# Shaping a helical minibinder against a SnoaL-like protein

The target was a SnoaL-like domain-containing protein from Sordariomycetes, and the starting design was a 63-residue minibinder with two helices joined by a loop. All structures and outcomes here were computed: a score for the modelled interface, rather than an experiment, settled each comparison.

Target sequence: MTDLTARVERLEAIEDLRRLKFDYTWHLDNKNWAAFTECFTKDFVFQGTGRTLPLSEFIATVRGSLEPLETTHDLHQHQFDFEGPDRARGIWRLRDHLVSPDRRSQFRGRAVYEETYVRTEHGWRIAASTLRYLSSEGSVGIGLGDAGAAMGLVMSGVS

Starting design: MSEEIKELEELLEELMELLEELNDLINNPEKVPDDVSPPPVFVAAIQVARAIDEVAEEIEELS

A model of the two together, with the target as the first chain:
Amino acid sequence: MTDLTARVERLEAIEDLRRLKFDYTWHLDNKNWAAFTECFTKDFVFQGTGRTLPLSEFIATVRGSLEPLETTHDLHQHQFDFEGPDRARGIWRLRDHLVSPDRRSQFRGRAVYEETYVRTEHGWRIAASTLRYLSSEGSVGIGLGDAGAAMGLVMSGVS
Amino acid sequence: MSEEIKELEELLEELMELLEELNDLINNPEKVPDDVSPPPVFVAAIQVARAIDEVAEEIEELS
Repeated sequence: MTDLTARVERLEAIEDLRRLKFDYTWHLDNKNWAAFTECFTKDFVFQGTGRTLPLSEFIATVRGSLEPLETTHDLHQHQFDFEGPDRARGIWRLRDHLVSPDRRSQFRGRAVYEETYVRTEHGWRIAASTLRYLSSEGSVGIGLGDAGAAMGLVMSGVS
Repeated sequence: MSEEIKELEELLEELMELLEELNDLINNPEKVPDDVSPPPVFVAAIQVARAIDEVAEEIEELS
């Protein structure tokens, strides 16, 4: 009975963590910054390469970069390691796609999240996160298709 | 050619070179500086592309 209860509680925590990270990407892609912010603890830190950002700076950076773009963040291949009933670490694979409003510029990335989660009185929250890109590709188009060809003539001195 | 057009053409060339450098970083993320990730580089490149378009339009208006 106690062993079964512990096993059920672990499965429920795993499902809750999956829903938490789904909410993260859902709110991020829908630009619901208030709901996105609720995915994190107040003392959340983003630990990128060489920098540590507290929650407010992380939100400002993400919002500043992504709000004007059409974004899709697809998560897959997750793993969790529990460090007691109220703490876990997780790894997720990310594929993201970013498109400029005029659709002339696109970015696709493959990355890995490594995160720490804590269970609060209000549920599981992200307490720490890193994101490391494994690969990316993209192109940024200038707005002058045929005019871009004409621009090449001006730059070459033909005229 | 007016001096204004020549200055704008030089700026345009510099912006085009910058855009090429940013596109290279987008496609080679291992080159991205430690405190920057690839998506902000992509955003910066979009801003440079807009500047290119504005300068090109200015050159056309003056020509």

The binder lay across a group of target strands. From its first helix, L19 touched target V140, I26 rested against target F107, E137 and G138, and N23 and N27 hydrogen-bonded to the target backbone. Nearer the N-terminus, E9, L12 and E13 met a target helix bearing M151, V154 and M155.

From the binder's second helix, P38 and P39 covered target F107 and Y133, while F42 sat among target L69, L98, S105, Q106, F107 and V140. Farther along, I52 and D53 reached the target loop at I142. Each round tested substitutions in the incumbent, the highest-ranked design at that point.

## Round 1: E13D+F42M+A56Y

E13D+F42M+A56Y gave a large predicted loss. The variant could not be placed reliably on the target. E13 had touched target M155, F42 had occupied a largely hydrophobic patch, and A56 had only grazed target L144. Replacing a rigid ring with flexible methionine may have loosened the fit, although any of the substitutions could have contributed.

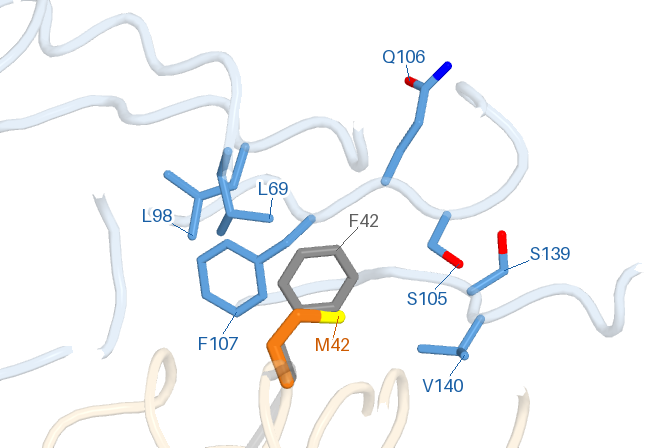
F42M laid onto the earlier pose near target L69, L98, F107 and V140, with the old side chain gray, the new one orange and target residues blue. The close-ups each come from a single predicted structure, whose polar contacts are dashed; the text follows the consensus of the predictions, so the two can differ.

## Round 2: L19I+V43R+E60S

L19I+V43R+E60S was far inferior by the score, and its position on the target was uncertain. L19 had contacted target V140, V43 had met target S65, and E60 had skimmed target A147. Isoleucine branches closer to the backbone than leucine, and arginine adds length and charge, so either might have disturbed the packing.

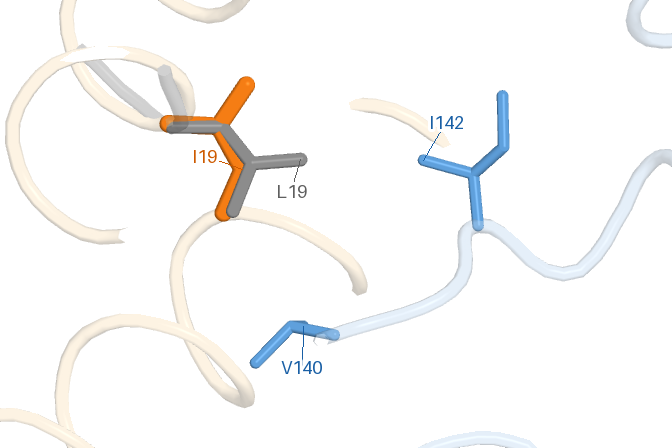
L19I superimposed on the earlier pose, beside target V140 and I142.

## Round 3: L12V+A56L

L12V+A56L was predicted to bind much worse, with no dependable binding mode. L12 had rested against target M151 and M155, which the shorter valine might struggle to reach. A56L added bulk where alanine had brushed target L144. The round could not separate these effects.

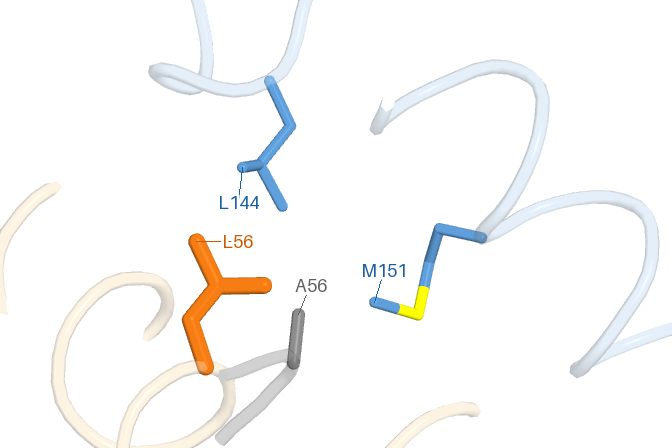
A56L overlaid on the earlier pose, with target L144 and M151.

## Round 4: D34S+D35F

D34S+D35F was predicted to be severely damaging, leaving the complex unresolved. In the binder's loop, D34 had hydrogen-bonded to target T49 through its own backbone, and D35 had scarcely reached the same residue. Serine keeps those backbone atoms, so the contacts do not explain the result.

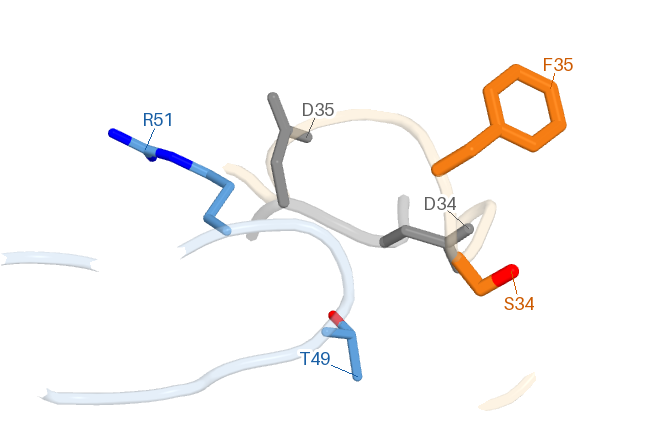
D34S and D35F placed on the earlier pose, near target T49 and R51.

## Round 5: F42L+A49M

F42L+A49M made a much poorer predicted binder, which found no convincing seat on the target. Leucine kept the hydrophobic character of F42 but lacked its broad, flat face. A49 had lain just within reach of target V140, G141 and I142, where a long methionine may have been crowded.

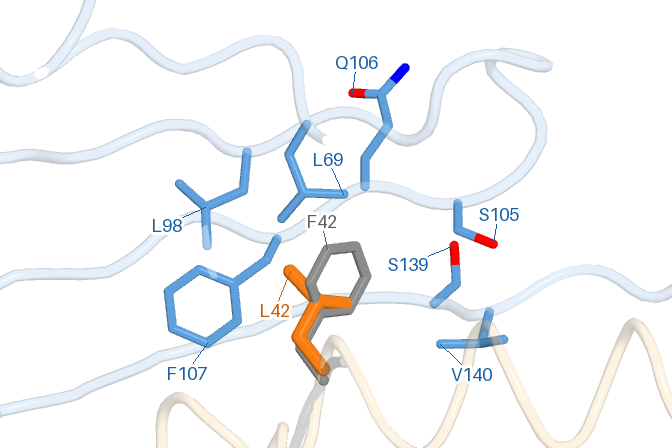
F42L laid onto the earlier pose among target L69, L98, F107 and V140.

## Round 6: I26V+N27S+F42Y

I26V+N27S+F42Y brought a steep predicted loss, and no trustworthy arrangement emerged. Valine offered less surface than I26 had presented to target F107, and serine might fall short of the hydrogen bond from N27 to the backbone of target G138. Tyrosine added a polar hydroxyl to a ring that had sat among target leucines.

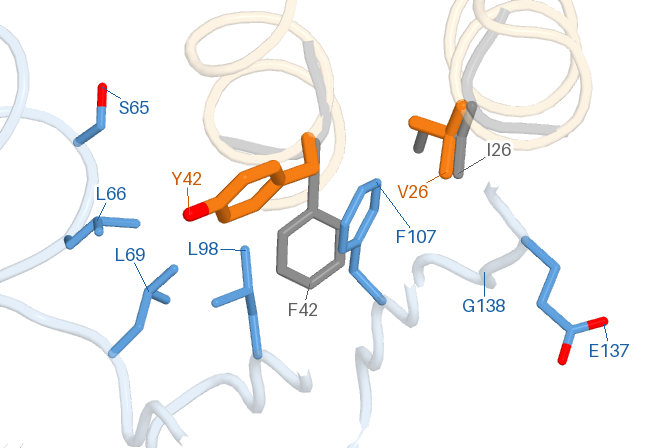
F42Y and I26V on the earlier pose, with target L69, L98, F107 and G138.

## Round 7: N23V+I26R+D53F

N23V+I26R+D53F was greatly inferior by the score and could not be docked with confidence. N23 and D53 had hydrogen-bonded to the backbone of target V140 and G143, respectively, which the side chains of valine and phenylalanine cannot do. Arginine also brought charge to the site where I26 had met target F107.

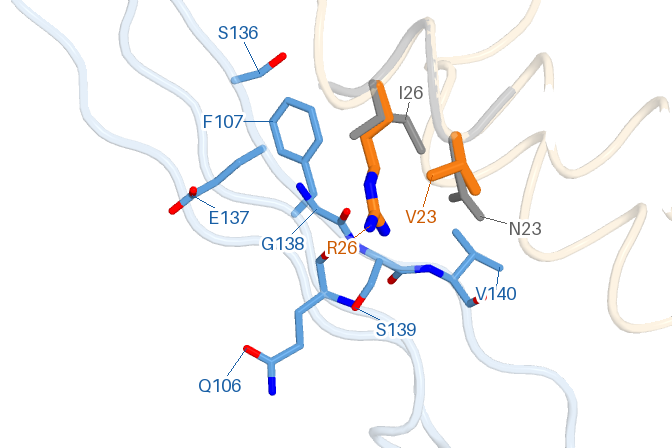
I26R and N23V overlaid on the earlier pose, near target F107, G138 and V140.

## Round 8: E9R+I26M+N27D

E9R+I26M+N27D was predicted to bind far worse. The binder adopted a different pose. R9 lacked a stable contact where E9 had touched target V154. M26 lay against target T49 and T61, away from the strands, and D27 formed a salt bridge with target R51 in place of the hydrogen bond to target G138. These new contacts evidently did not compensate for the old ones.

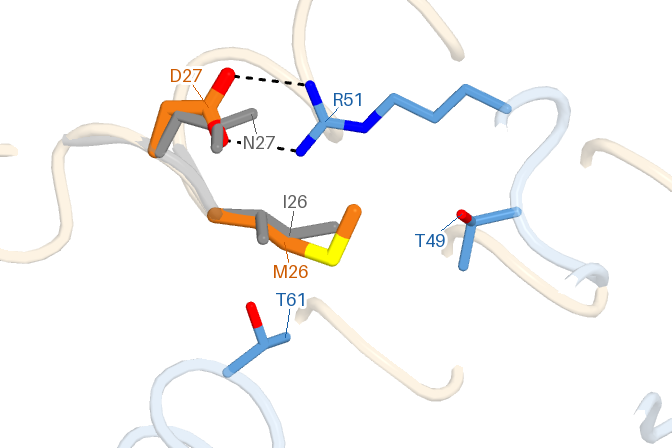
I26M and N27D with the old binder laid onto the new pose, beside target T49, R51 and T61.

## Round 9: F42Y+A56G

F42Y+A56G was predicted to be highly damaging, and the binding mode was again uncertain. Tyrosine's hydroxyl may have fitted poorly near target L69 and L98, consistent with round 6. However, although A56 had hardly touched the target, glycine could have destabilized the binder's second helix.

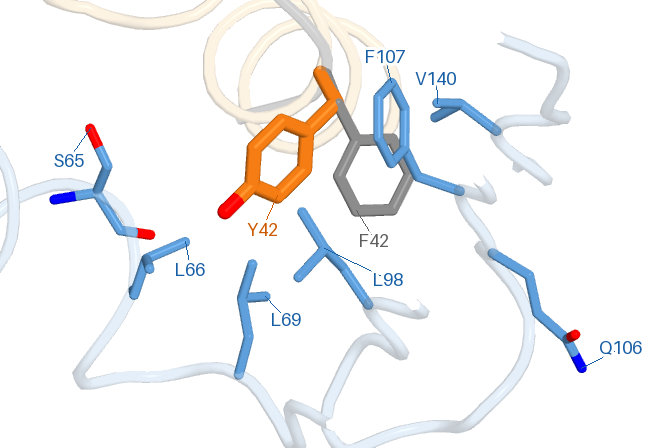
F42Y superimposed on the earlier pose, near target S65, L69, L98 and F107.

## Round 10: F42V+A45L+A56G

F42V+A45L+A56G produced a large predicted loss and no reliable complex. Valine was probably too small to span the patch under F42, while leucine may have been too large where A45 had fitted against target V140. The helix-weakening glycine was also present.

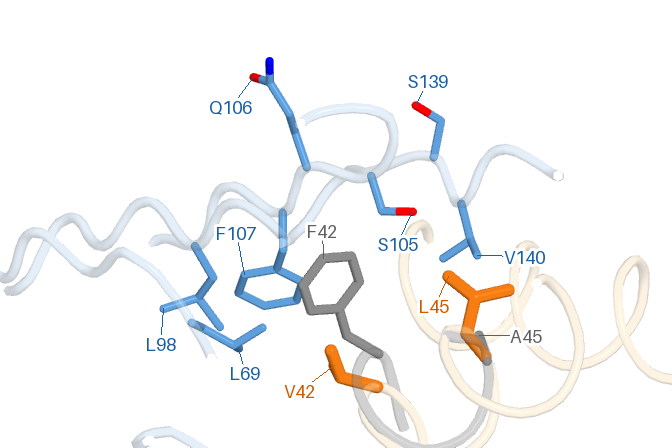
F42V and A45L on the earlier pose, with target L98, F107 and V140.

## Round 11: E9D+P38S

E9D+P38S was a far poorer predicted binder, and its placement remained doubtful. E9D shortened the side chain that had reached target V154. P38S removed a ring that had lain against target F107 and Y133. Proline packs well on aromatic faces, and small, polar serine was probably a weak replacement.

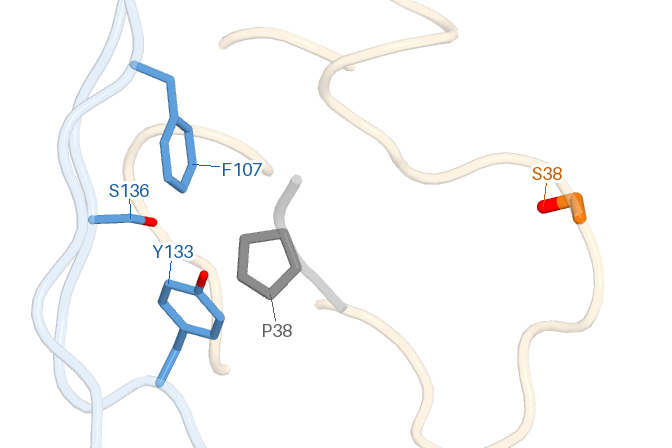
P38S laid onto the earlier pose, beside target F107 and Y133.

## Round 12: P38G+P39I

P38G+P39I was markedly inferior by the score, with no credible pose. Both prolines had covered target F107 and Y133 from the start of the second helix. Removing them may have cost both aromatic packing and backbone rigidity. The starting design remained the incumbent.

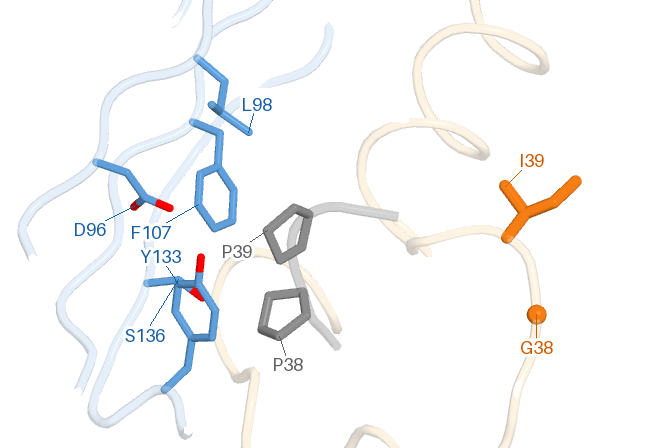
P38G and P39I overlaid on the earlier pose, near target D96, F107 and Y133.

## Round 13: P29V+P40F

P29V+P40F gave a predicted gain and became the incumbent. In the binder's loop, V29 kept the contact that proline had made with target S135. F40 reached target S65, whereas P40 had made no lasting contact. The backbone hydrogen bond from D34 to target T49 disappeared, suggesting that it was dispensable. The added aromatic surface or a more adaptable loop could explain the gain, but neither substitution was tested alone.

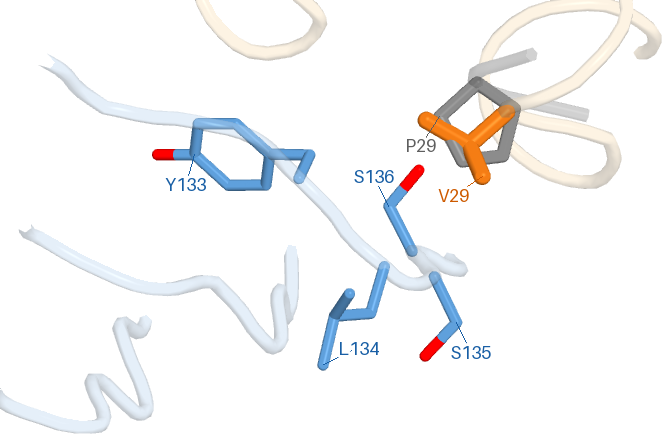
P29V beside target Y133, L134, S135 and S136.

## Round 14: L19I+P38E

L19I+P38E was predicted to bind much worse than the new incumbent and could not be positioned with any certainty. Glutamate put a charge where P38 had met target F107 and Y133. Isoleucine changed the shape presented to target V140, as in round 2, so the loss could have arisen at either site.

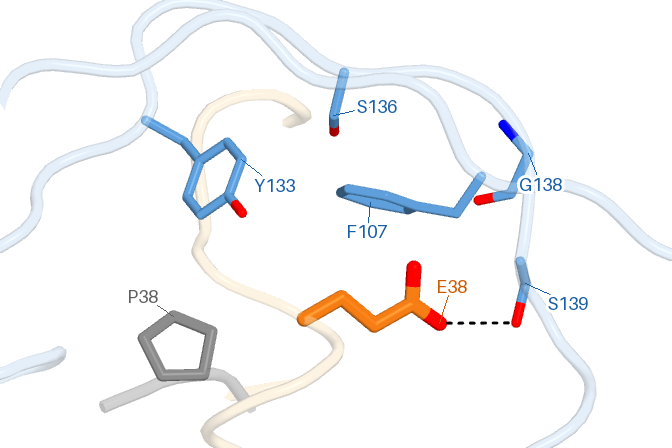
P38E near target F107, Y133 and S136.

## Round 15: E20H+I26T+N27Q

E20H+I26T+N27Q was inferior by the score. H20 gained a contact with target M155, and Q27 preserved the asparagine's interactions with target E137 and G138. T26 kept its backbone hydrogen bond to target S136 but lost isoleucine's packing against target F107, E137 and G138.

Elsewhere, V29 gained target S136, but N23 and I46 lost target V140, and F42 lost target L69. The smaller, more polar threonine may have loosened the surrounding interface.

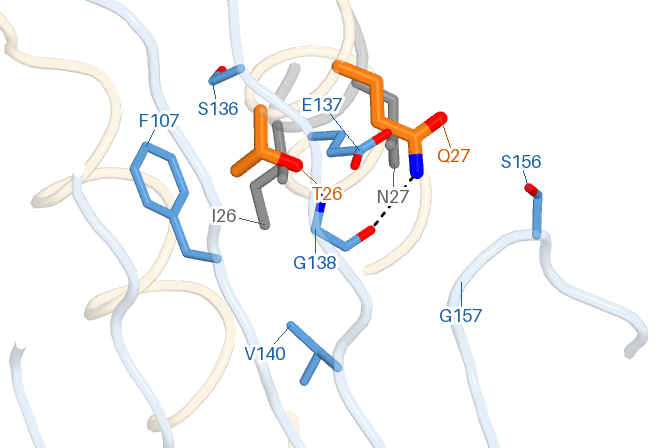
I26T and N27Q with target F107, S136, E137 and G138.

## Round 16: I26Q+F42V+A45Y

I26Q+F42V+A45Y was predicted to be very damaging, and the binder had no well-defined position. Glutamine made the I26 site polar and valine shrank the F42 site, probably weakening the packing around target F107. Tyrosine also demanded far more room than A45 had used beside target V140.

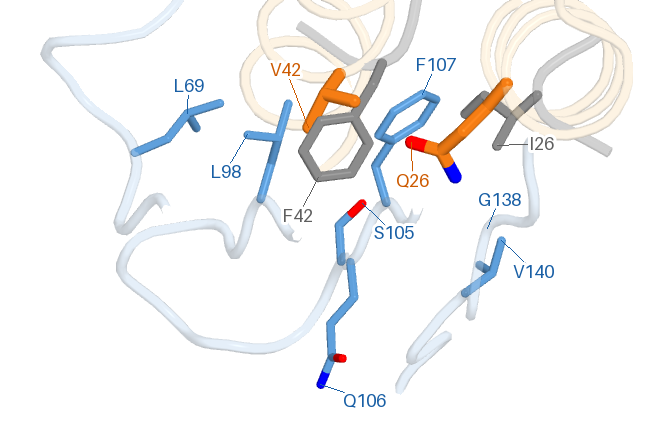
F42V and I26Q near target L98, F107, G138 and V140.

## Round 17: M16Q+P38V

M16Q+P38V led to a predicted loss. Q16 exchanged methionine's packing against target M151 for a hydrogen bond to the backbone of target G152. V38 still touched target F107 and Y133, but P39 lost target F107 and F40 lost target S65, while D53 gained packing against target G143. Nonpolar valine seemed to imitate proline better than serine, glycine or glutamate, although the accompanying substitutions differed.

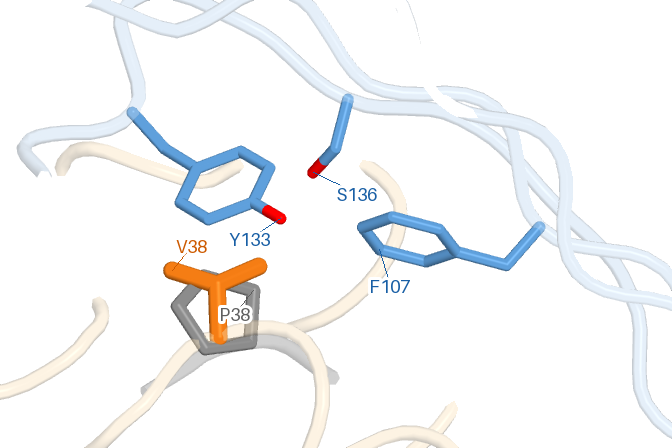
P38V beside target F107, Y133 and S136.

## Round 18: M16F+A49S+A56L

M16F+A49S+A56L was predicted to be tolerated, ranking about level with the incumbent, which was retained. F16 contacted target I142 instead of target M151, and L56 now reached M151 where alanine had made no steady contact. S49 added a hydrogen bond to the backbone of target G141.

New contacts therefore did not guarantee a gain. The tolerance of A56L also cast suspicion on L12V in round 3, though the backgrounds differed.

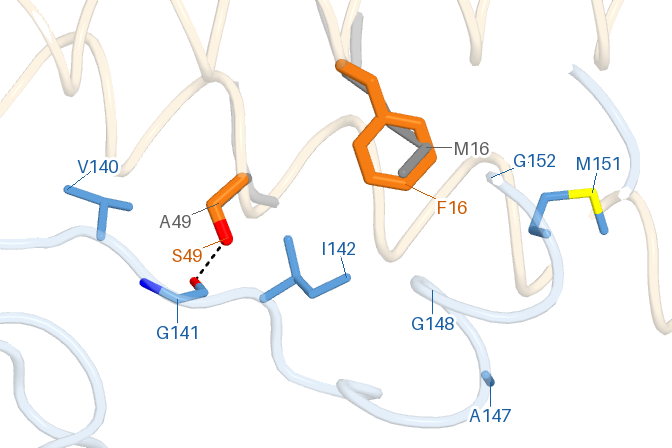
M16F and A49S near target G141, I142 and M151.

## Round 19: N23R+V36F+S37T

N23R+V36F+S37T was superior by the score and replaced the incumbent. R23 maintained the hydrogen bond that asparagine had made to the backbone of target V140. Neither F36 nor T37 touched the target consistently; V36 had not either, and S37 had only grazed target T49 and Y133. Meanwhile, N27 lost target E137, F40 lost target S65, and I46 lost target V140. These contacts do not explain the gain, which might reflect a better-organized binder loop.

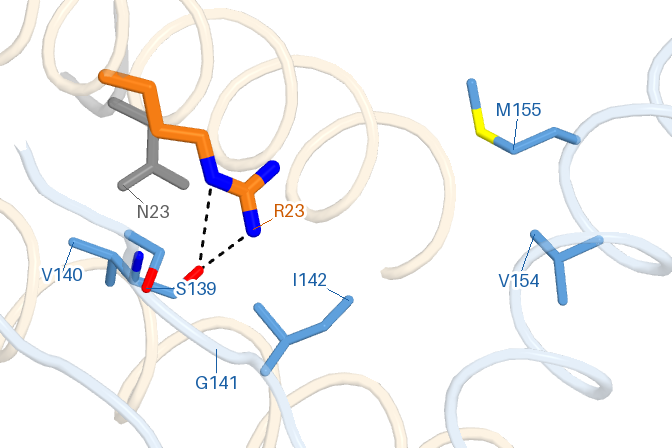
N23R beside target S139, V140, G141 and I142.

## The resulting design

The best design overall combined P29V+P40F from round 13 with N23R+V36F+S37T from round 19. It was a better predicted binder than the starting design, and its interface was modelled with confidence.

Final sequence: MSEEIKELEELLEELMELLEELRDLINNVEKVPDDFTPPFVFVAAIQVARAIDEVAEEIEELS

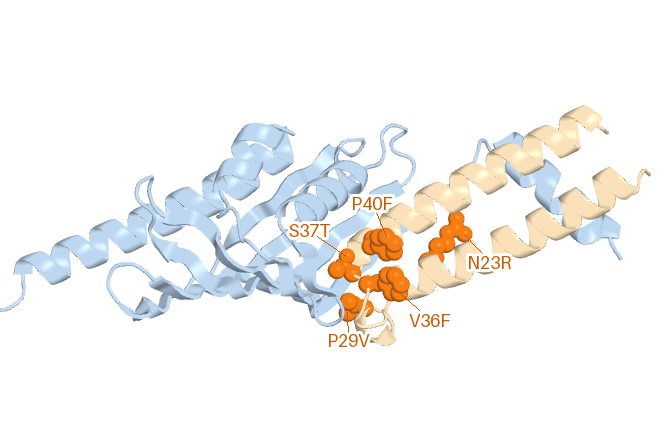
The whole final complex, with the target pale blue, the binder pale orange and side chains that differ from the start as orange spheres.

## What the target wants from a binder

The predictions favored nonpolar packing around target F107, Y133 and V140. On the binder, this meant phenylalanine at 42, isoleucine at 26 and prolines at 38 and 39, supported by L19 and a small A45. Every variant that replaced one of these residues ranked lower, although each carried other substitutions too.

Along the target's exposed backbone, the predictions favored hydrogen-bonding side chains: arginine or asparagine at binder position 23 for target V140, N27 for target G138, and D53 for target G143. In the final model, D53 also formed a salt bridge with target R104. Binder L12, M16 and I52 supplied hydrophobic cover for target M151 and I142.

The predictions argued against shrinking F42 or adding a hydroxyl to it, placing polar or charged groups at 26 or 38, and probably crowding position 45. The favored substitutions lay at the margins, in and near the binder's loop, and left the central packing intact.